Interviewer: What surface of the target does this binder cover?

Designer: It lies across a mostly helical face of the head-tail connector protein and an adjoining loop, where hydrophobic side chains sit among polar and charged ones. All the structures and binding outcomes here are computational estimates, not measurements.

Interviewer: The target's sequence is: MEKVFWTPKQLRIQARLEPDDDSLDDQLSLYARAAVRSVEHGTKRVLYPPDQPLPDDAPANALQANEDIQLAILMMVAHWFDNPGAVNIGNITSEIPLGYRHLTDPHRWYSV

The starting minibinder, 75 residues long, is: SSSSSMSESEIEELLEELEKEMSRLVREVHRAREKYLEAWDDGDDEDIEEEMEEYLKAWDKLEEALMRIAEVERR

Each mutant is compared with the parent, the best design so far. What happens with H30M, W40V and W59V in the binder?

Designer: The modelled interaction gets weaker. In the parent's first helix, H30 hydrogen-bonds to the backbone of target E67, and W40 covers the target loop from E18 to D20. W59, on the second helix, meets target Q14, L71 and M75. The mutant cannot be placed reliably, and no single mutation can take the blame.

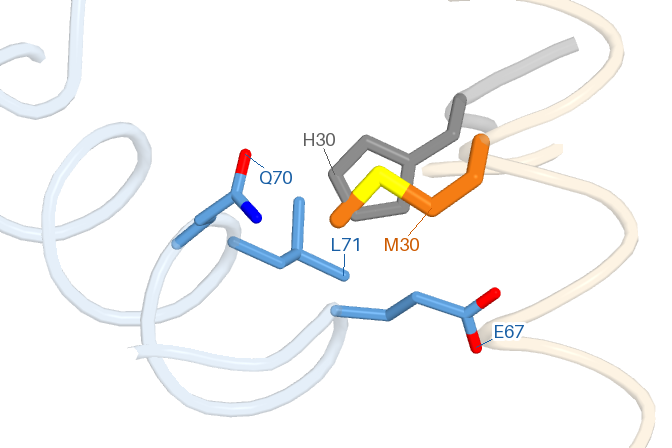
H30M is shown with target E67, Q70 and L71, the old side chain in gray, the new in orange and the target's residues in blue. These views use one predicted model apiece and draw its polar contacts as dashes; the text counts only contacts that most of the models share.

Interviewer: What about R33K, Y55K and L66N?

Designer: That mutant is predicted to bind far worse. The parent's R33 lies against target Q10 and I13, its Y55 against I13 and Q14, and its L66 against M75 and G99. Losing aromatic and hydrophobic surface may hurt, but the new contacts are too uncertain to tell.

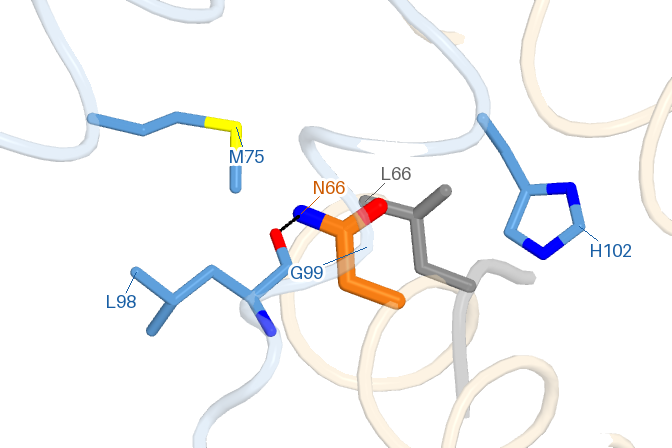
L66N is shown with target M75, L98, G99 and H102.

Interviewer: And R27K alone?

Designer: It is a better predicted binder and becomes the parent. Lysine keeps the salt bridge that arginine makes from the first helix to target E67. Binder H30 gains contact with target Q70, while binder M22 and L62 lose target L103 and L71, respectively. These shifts do not clearly explain the gain.

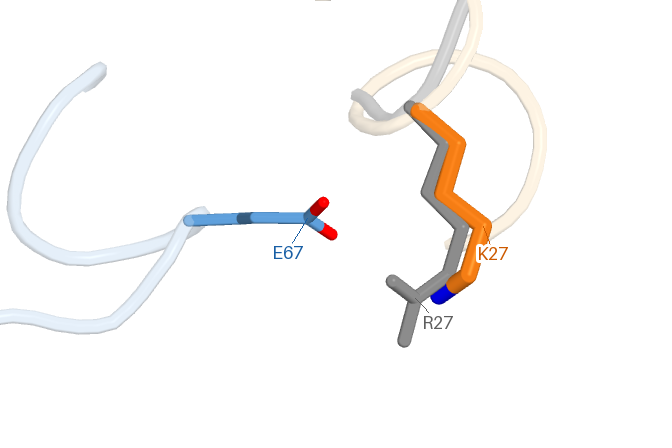
R27K is shown beside target E67.

Interviewer: What does W40V do by itself?

Designer: It weakens the modelled interaction, so W40 stays. Tryptophan spreads over target E18, P19 and D20 and hydrogen-bonds to D20. There is no dependable structure with valine, but its side chain cannot make that bond and is probably too short to cover the loop.

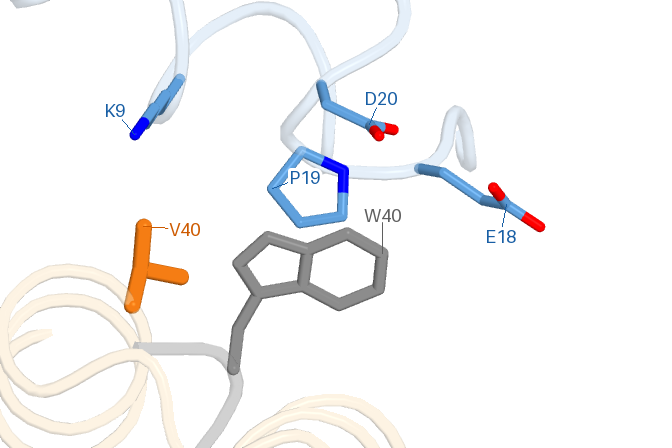
W40V is shown with target K9, E18, P19 and D20.

Interviewer: How do K27Q, Y55F and E73P fare together?

Designer: They make a much poorer predicted binder, with no trustworthy placement. The mutations remove the charge that pairs with target E67, the hydroxyl available to target Q14 and the carboxylate that bonds to target H102. Proline may also disturb the second helix, but these effects cannot be separated.

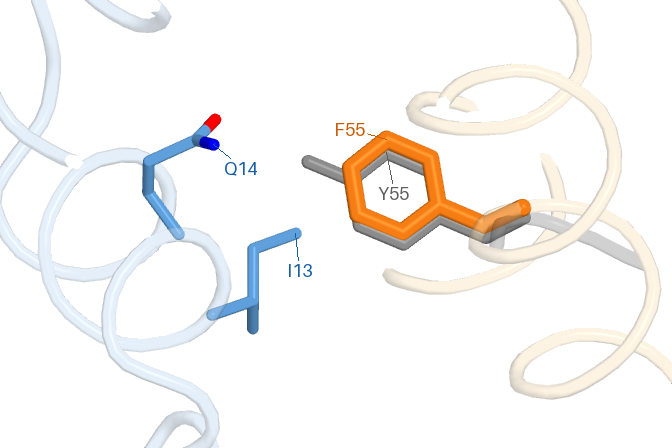
Y55F is shown with target I13 and Q14.

Interviewer: What if the only mutation is Y55L?

Designer: The modelled interaction gets much weaker. Tyrosine rests against target I13 and hydrogen-bonds to Q14. The mutant's position is unresolved, but I infer that hydrophobicity alone is insufficient here, and that the ring, the hydroxyl or both matter.

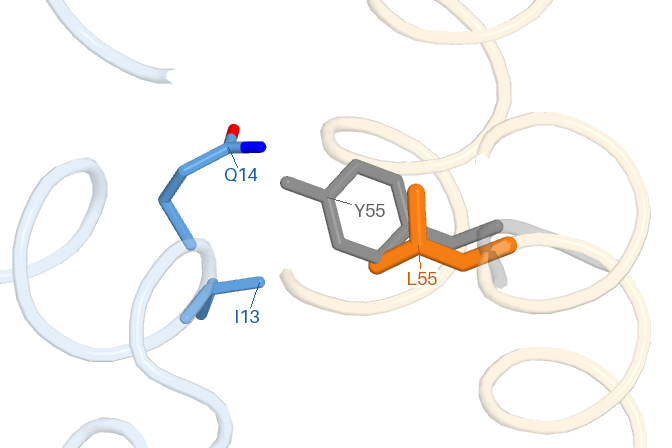
Y55L is shown beside target I13 and Q14.

Interviewer: And next door, L56F?

Designer: This mutant is predicted to bind better and is carried forward. Leucine at this second-helix position has no consistent contact with the target, whereas phenylalanine reaches R16 in the target's loop. A flat ring can lie along an arginine side chain, which plausibly extends the interface.

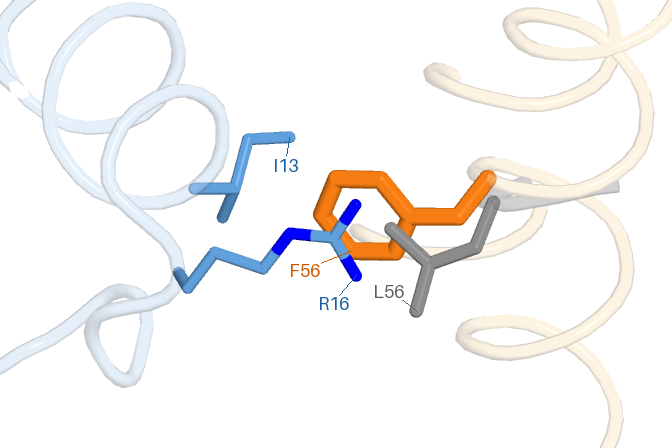
L56F is shown with target I13 and R16.

Interviewer: What comes of H30Y?

Designer: A far poorer predicted binder. Histidine fits against target E67, Q70 and L71 while bonding to the E67 backbone. Tyrosine touches only E67 and loses the bond, suggesting that the longer side chain cannot adopt the same geometry.

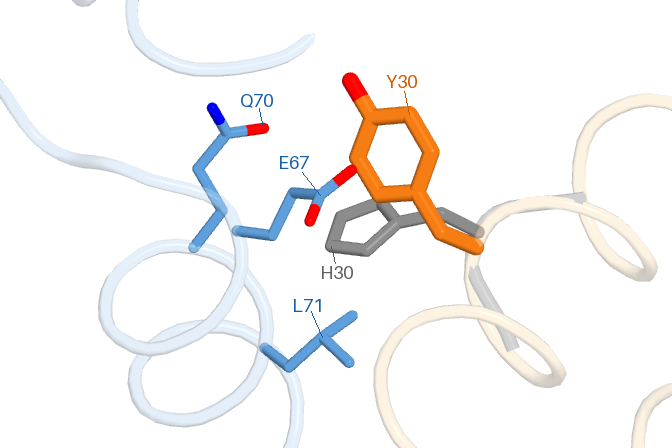
H30Y is shown with target E67, Q70 and L71.

Interviewer: How about R33F with Y36W?

Designer: The pair is predicted to bind worse. On the first helix, F33 keeps arginine's contacts with target Q10 and I13, and W36 adds target K9 to tyrosine's I13 and P19. Binder W40 gains target K9 but loses E18, binder M52 gains target I13, and binder L37 loses target I13 and P19. The added bulk may displace its neighbours.

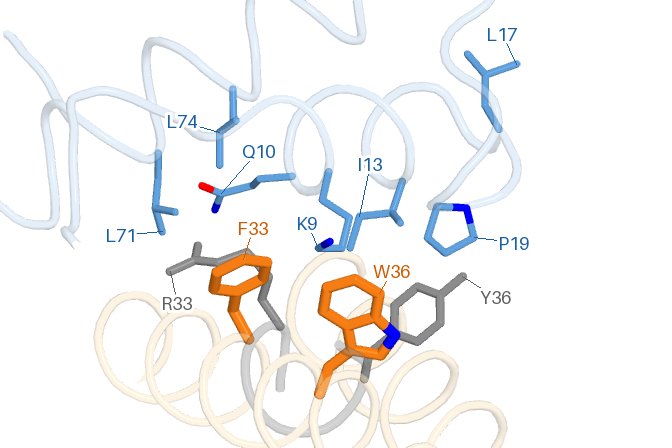
R33F and Y36W are shown with target residues including K9, Q10, I13 and P19.

Interviewer: What does H30M do on its own?

Designer: It makes the modelled interaction much weaker. Methionine still touches target E67 and L71, but the backbone hydrogen bond and the Q70 contact disappear, and binder R33 loses target I13. Tyrosine also forfeits that bond and Q70, so both may be part of histidine's advantage.

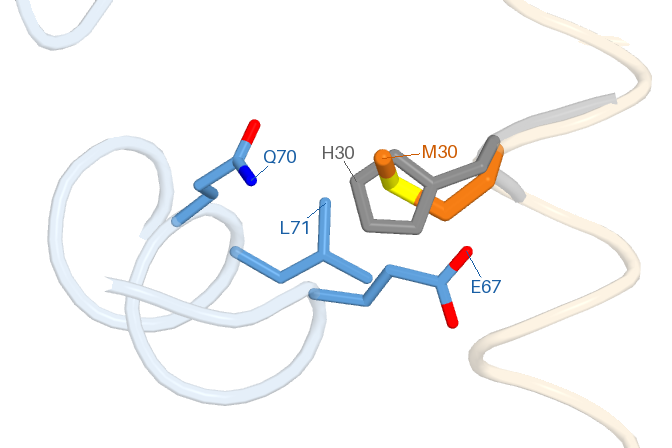
H30M is shown beside target E67, Q70 and L71.

Interviewer: And Y36W without R33F?

Designer: It is predicted to bind far worse. Tyrosine sits against target I13 and P19, and with tryptophan the complex has no reliable arrangement. The larger ring may fit badly there. Since the pair costs less on this same parent, R33F seems to soften the penalty.

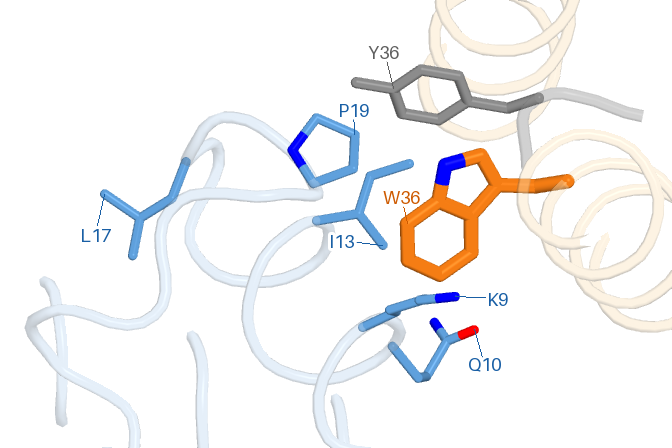
Y36W is shown with target K9, Q10, I13, L17 and P19.

Interviewer: What happens with E73D?

Designer: Predicted binding is about the same, and the parent keeps E73. Near the end of the second helix, glutamate only grazes target H102 in this parent, as does the shorter aspartate, so there is probably little to lose.

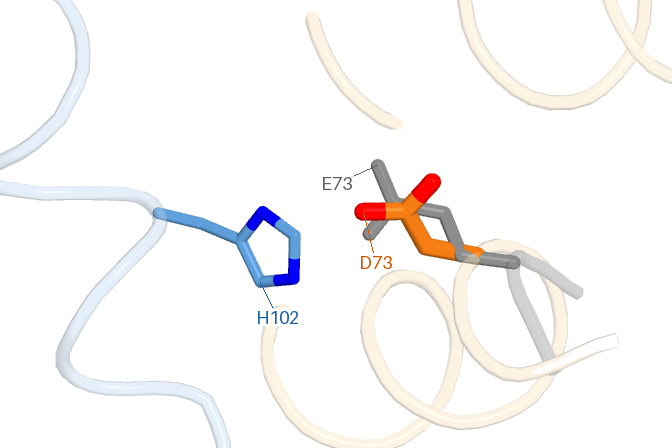
E73D is shown beside target H102.

Interviewer: And V29Y, in the first helix?

Designer: The modelled interaction weakens sharply. Tyrosine keeps valine's contact with target L71 and adds a hydrogen bond to Q14, while binder E19, M22 and L62 gain target H102, L103 and L71, respectively. However, binder K27 loses its salt bridge to target E67, and binder H30 loses target Q70 and L71. The large ring seems to shift the binder away from more valuable contacts.

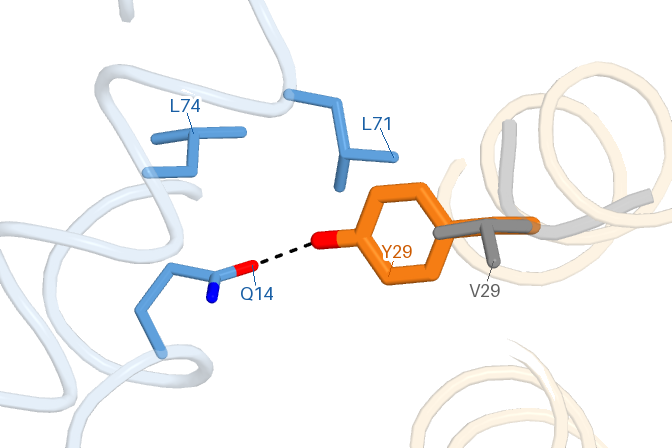
V29Y is shown with target Q14, L71 and L74.

Interviewer: What do L15M and I69M do together?

Designer: They give a better predicted binder, and both join the parent. M15, in the first helix, just brushes target H102, where leucine makes no lasting contact. M69, in the second, leans on H102 as isoleucine does, and binder E73 now settles against it too. Flexible methionines may accommodate that ring better, though neither mutation is isolated.

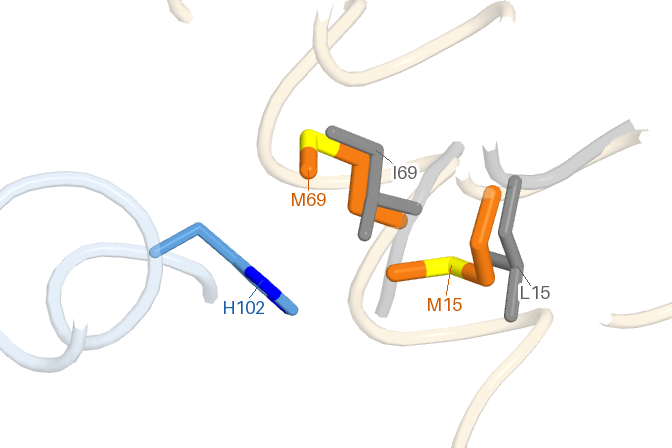
I69M and L15M are shown with target H102.

Interviewer: How does L37V fare?

Designer: It is predicted to bind worse. Leucine reaches from the first helix to target K9, I13 and P19, while valine scarcely reaches I13. Binder R33 trades target I13 for W6, and binder Y36 loses target P19. Leucine's extra length appears to hold this cluster together.

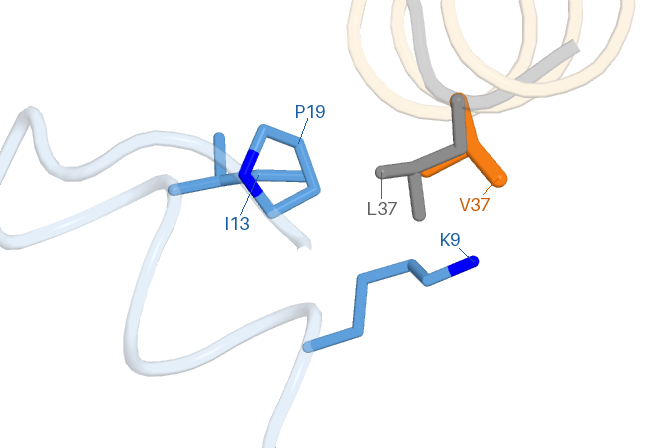
L37V is shown with target K9, I13 and P19.

Interviewer: What about H30M on the current parent?

Designer: The modelled interaction gets weaker, though by less than on the previous parent. Methionine again keeps target E67 and L71 but gives up Q70 and the backbone bond. Binder M22 gains target L103, which apparently does not compensate.

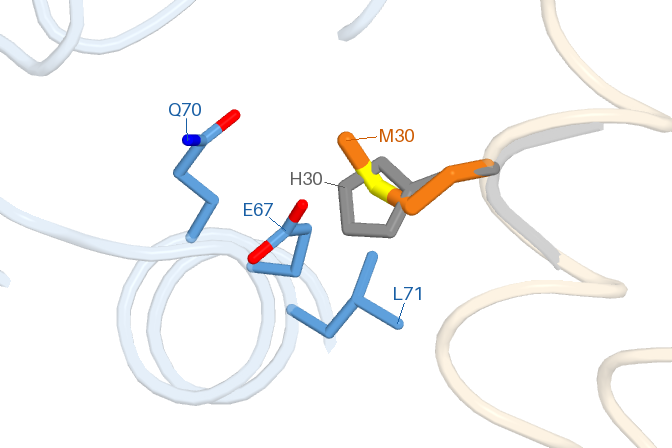
H30M is shown with target E67, Q70 and L71.

Interviewer: And M22K, A65V and A70V?

Designer: The modelled interaction gets stronger, and this mutant becomes the parent. Where methionine simply rests against target H102, K22 hydrogen-bonds from the first helix to its backbone. In the second helix, V70 touches target L98 as alanine does, and position 65 has no persistent target contact either way. The new bond could contribute, but the credit belongs to the set.

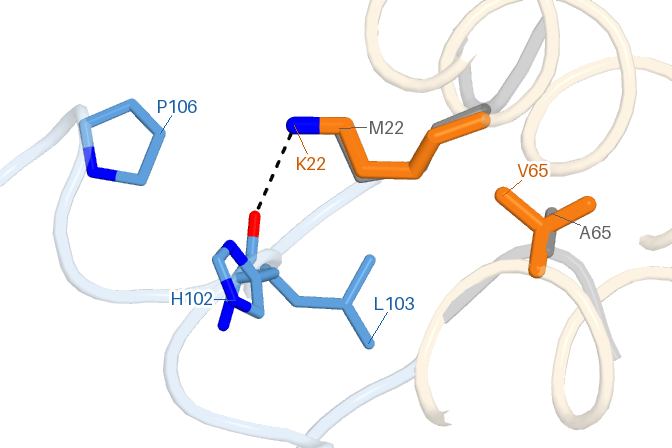
M22K and A65V are shown with target H102, L103 and P106.

Interviewer: What does Y36W do in this background?

Designer: It yields a much poorer predicted binder, so Y36 stays. Tyrosine touches both target I13 and P19, while tryptophan retains only I13. This again suggests that the larger ring fits poorly where the target's helix meets its loop.

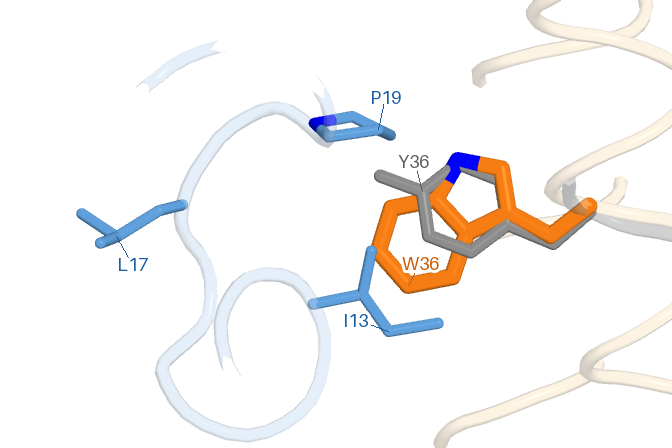
Y36W is shown with target I13, L17 and P19.

Interviewer: Which design is best overall?

Designer: The one carrying L15M, M22K, R27K, L56F, A65V, I69M and A70V. It is predicted to bind far better than the start, and its interface is modelled with confidence. Its sequence is: SSSSSMSESEIEELMEELEKEKSRLVKEVHRAREKYLEAWDDGDDEDIEEEMEEYFKAWDKLEEVLMRMVEVERR

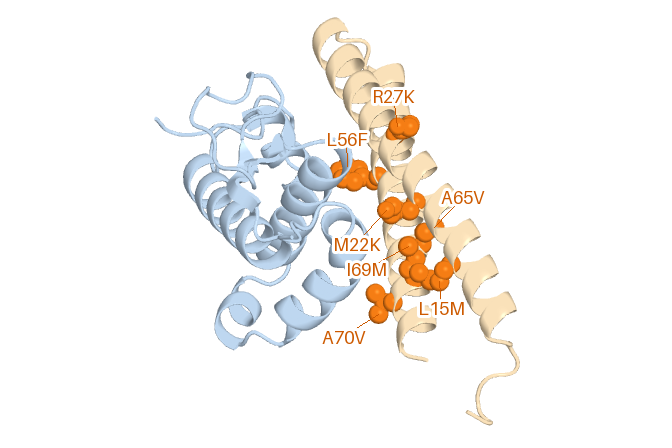
The whole final complex is shown with the target in pale blue, the binder in pale orange and the side chains that differ from the start as orange spheres.

Interviewer: So what does this target want from a binder?

Designer: Around target E67 and L71, the predictions favor histidine at binder position 30 for its backbone hydrogen bond, lysine at 27 for the salt bridge, and a compact valine at 29. Binder V26 and W59 also cover L71, though neither is varied alone.

From target I13 through the following loop, they favor tyrosine at binder position 36, leucine at 37 and phenylalanine at 56, plus aromatic side chains that can hydrogen-bond: tryptophan at 40 and tyrosine at 55. Around target L98 and H102, the favored design offers hydrophobic L66, M69 and V70, with hydrogen bonds from K22 and E73, although the evidence there comes mostly from combined mutations.

The predictions argue against enlarging binder positions 29 or 36, shortening 37, 40 or 55, and giving up the hydrogen bond at 30. They favor adding contact at the edge while keeping that central fit intact.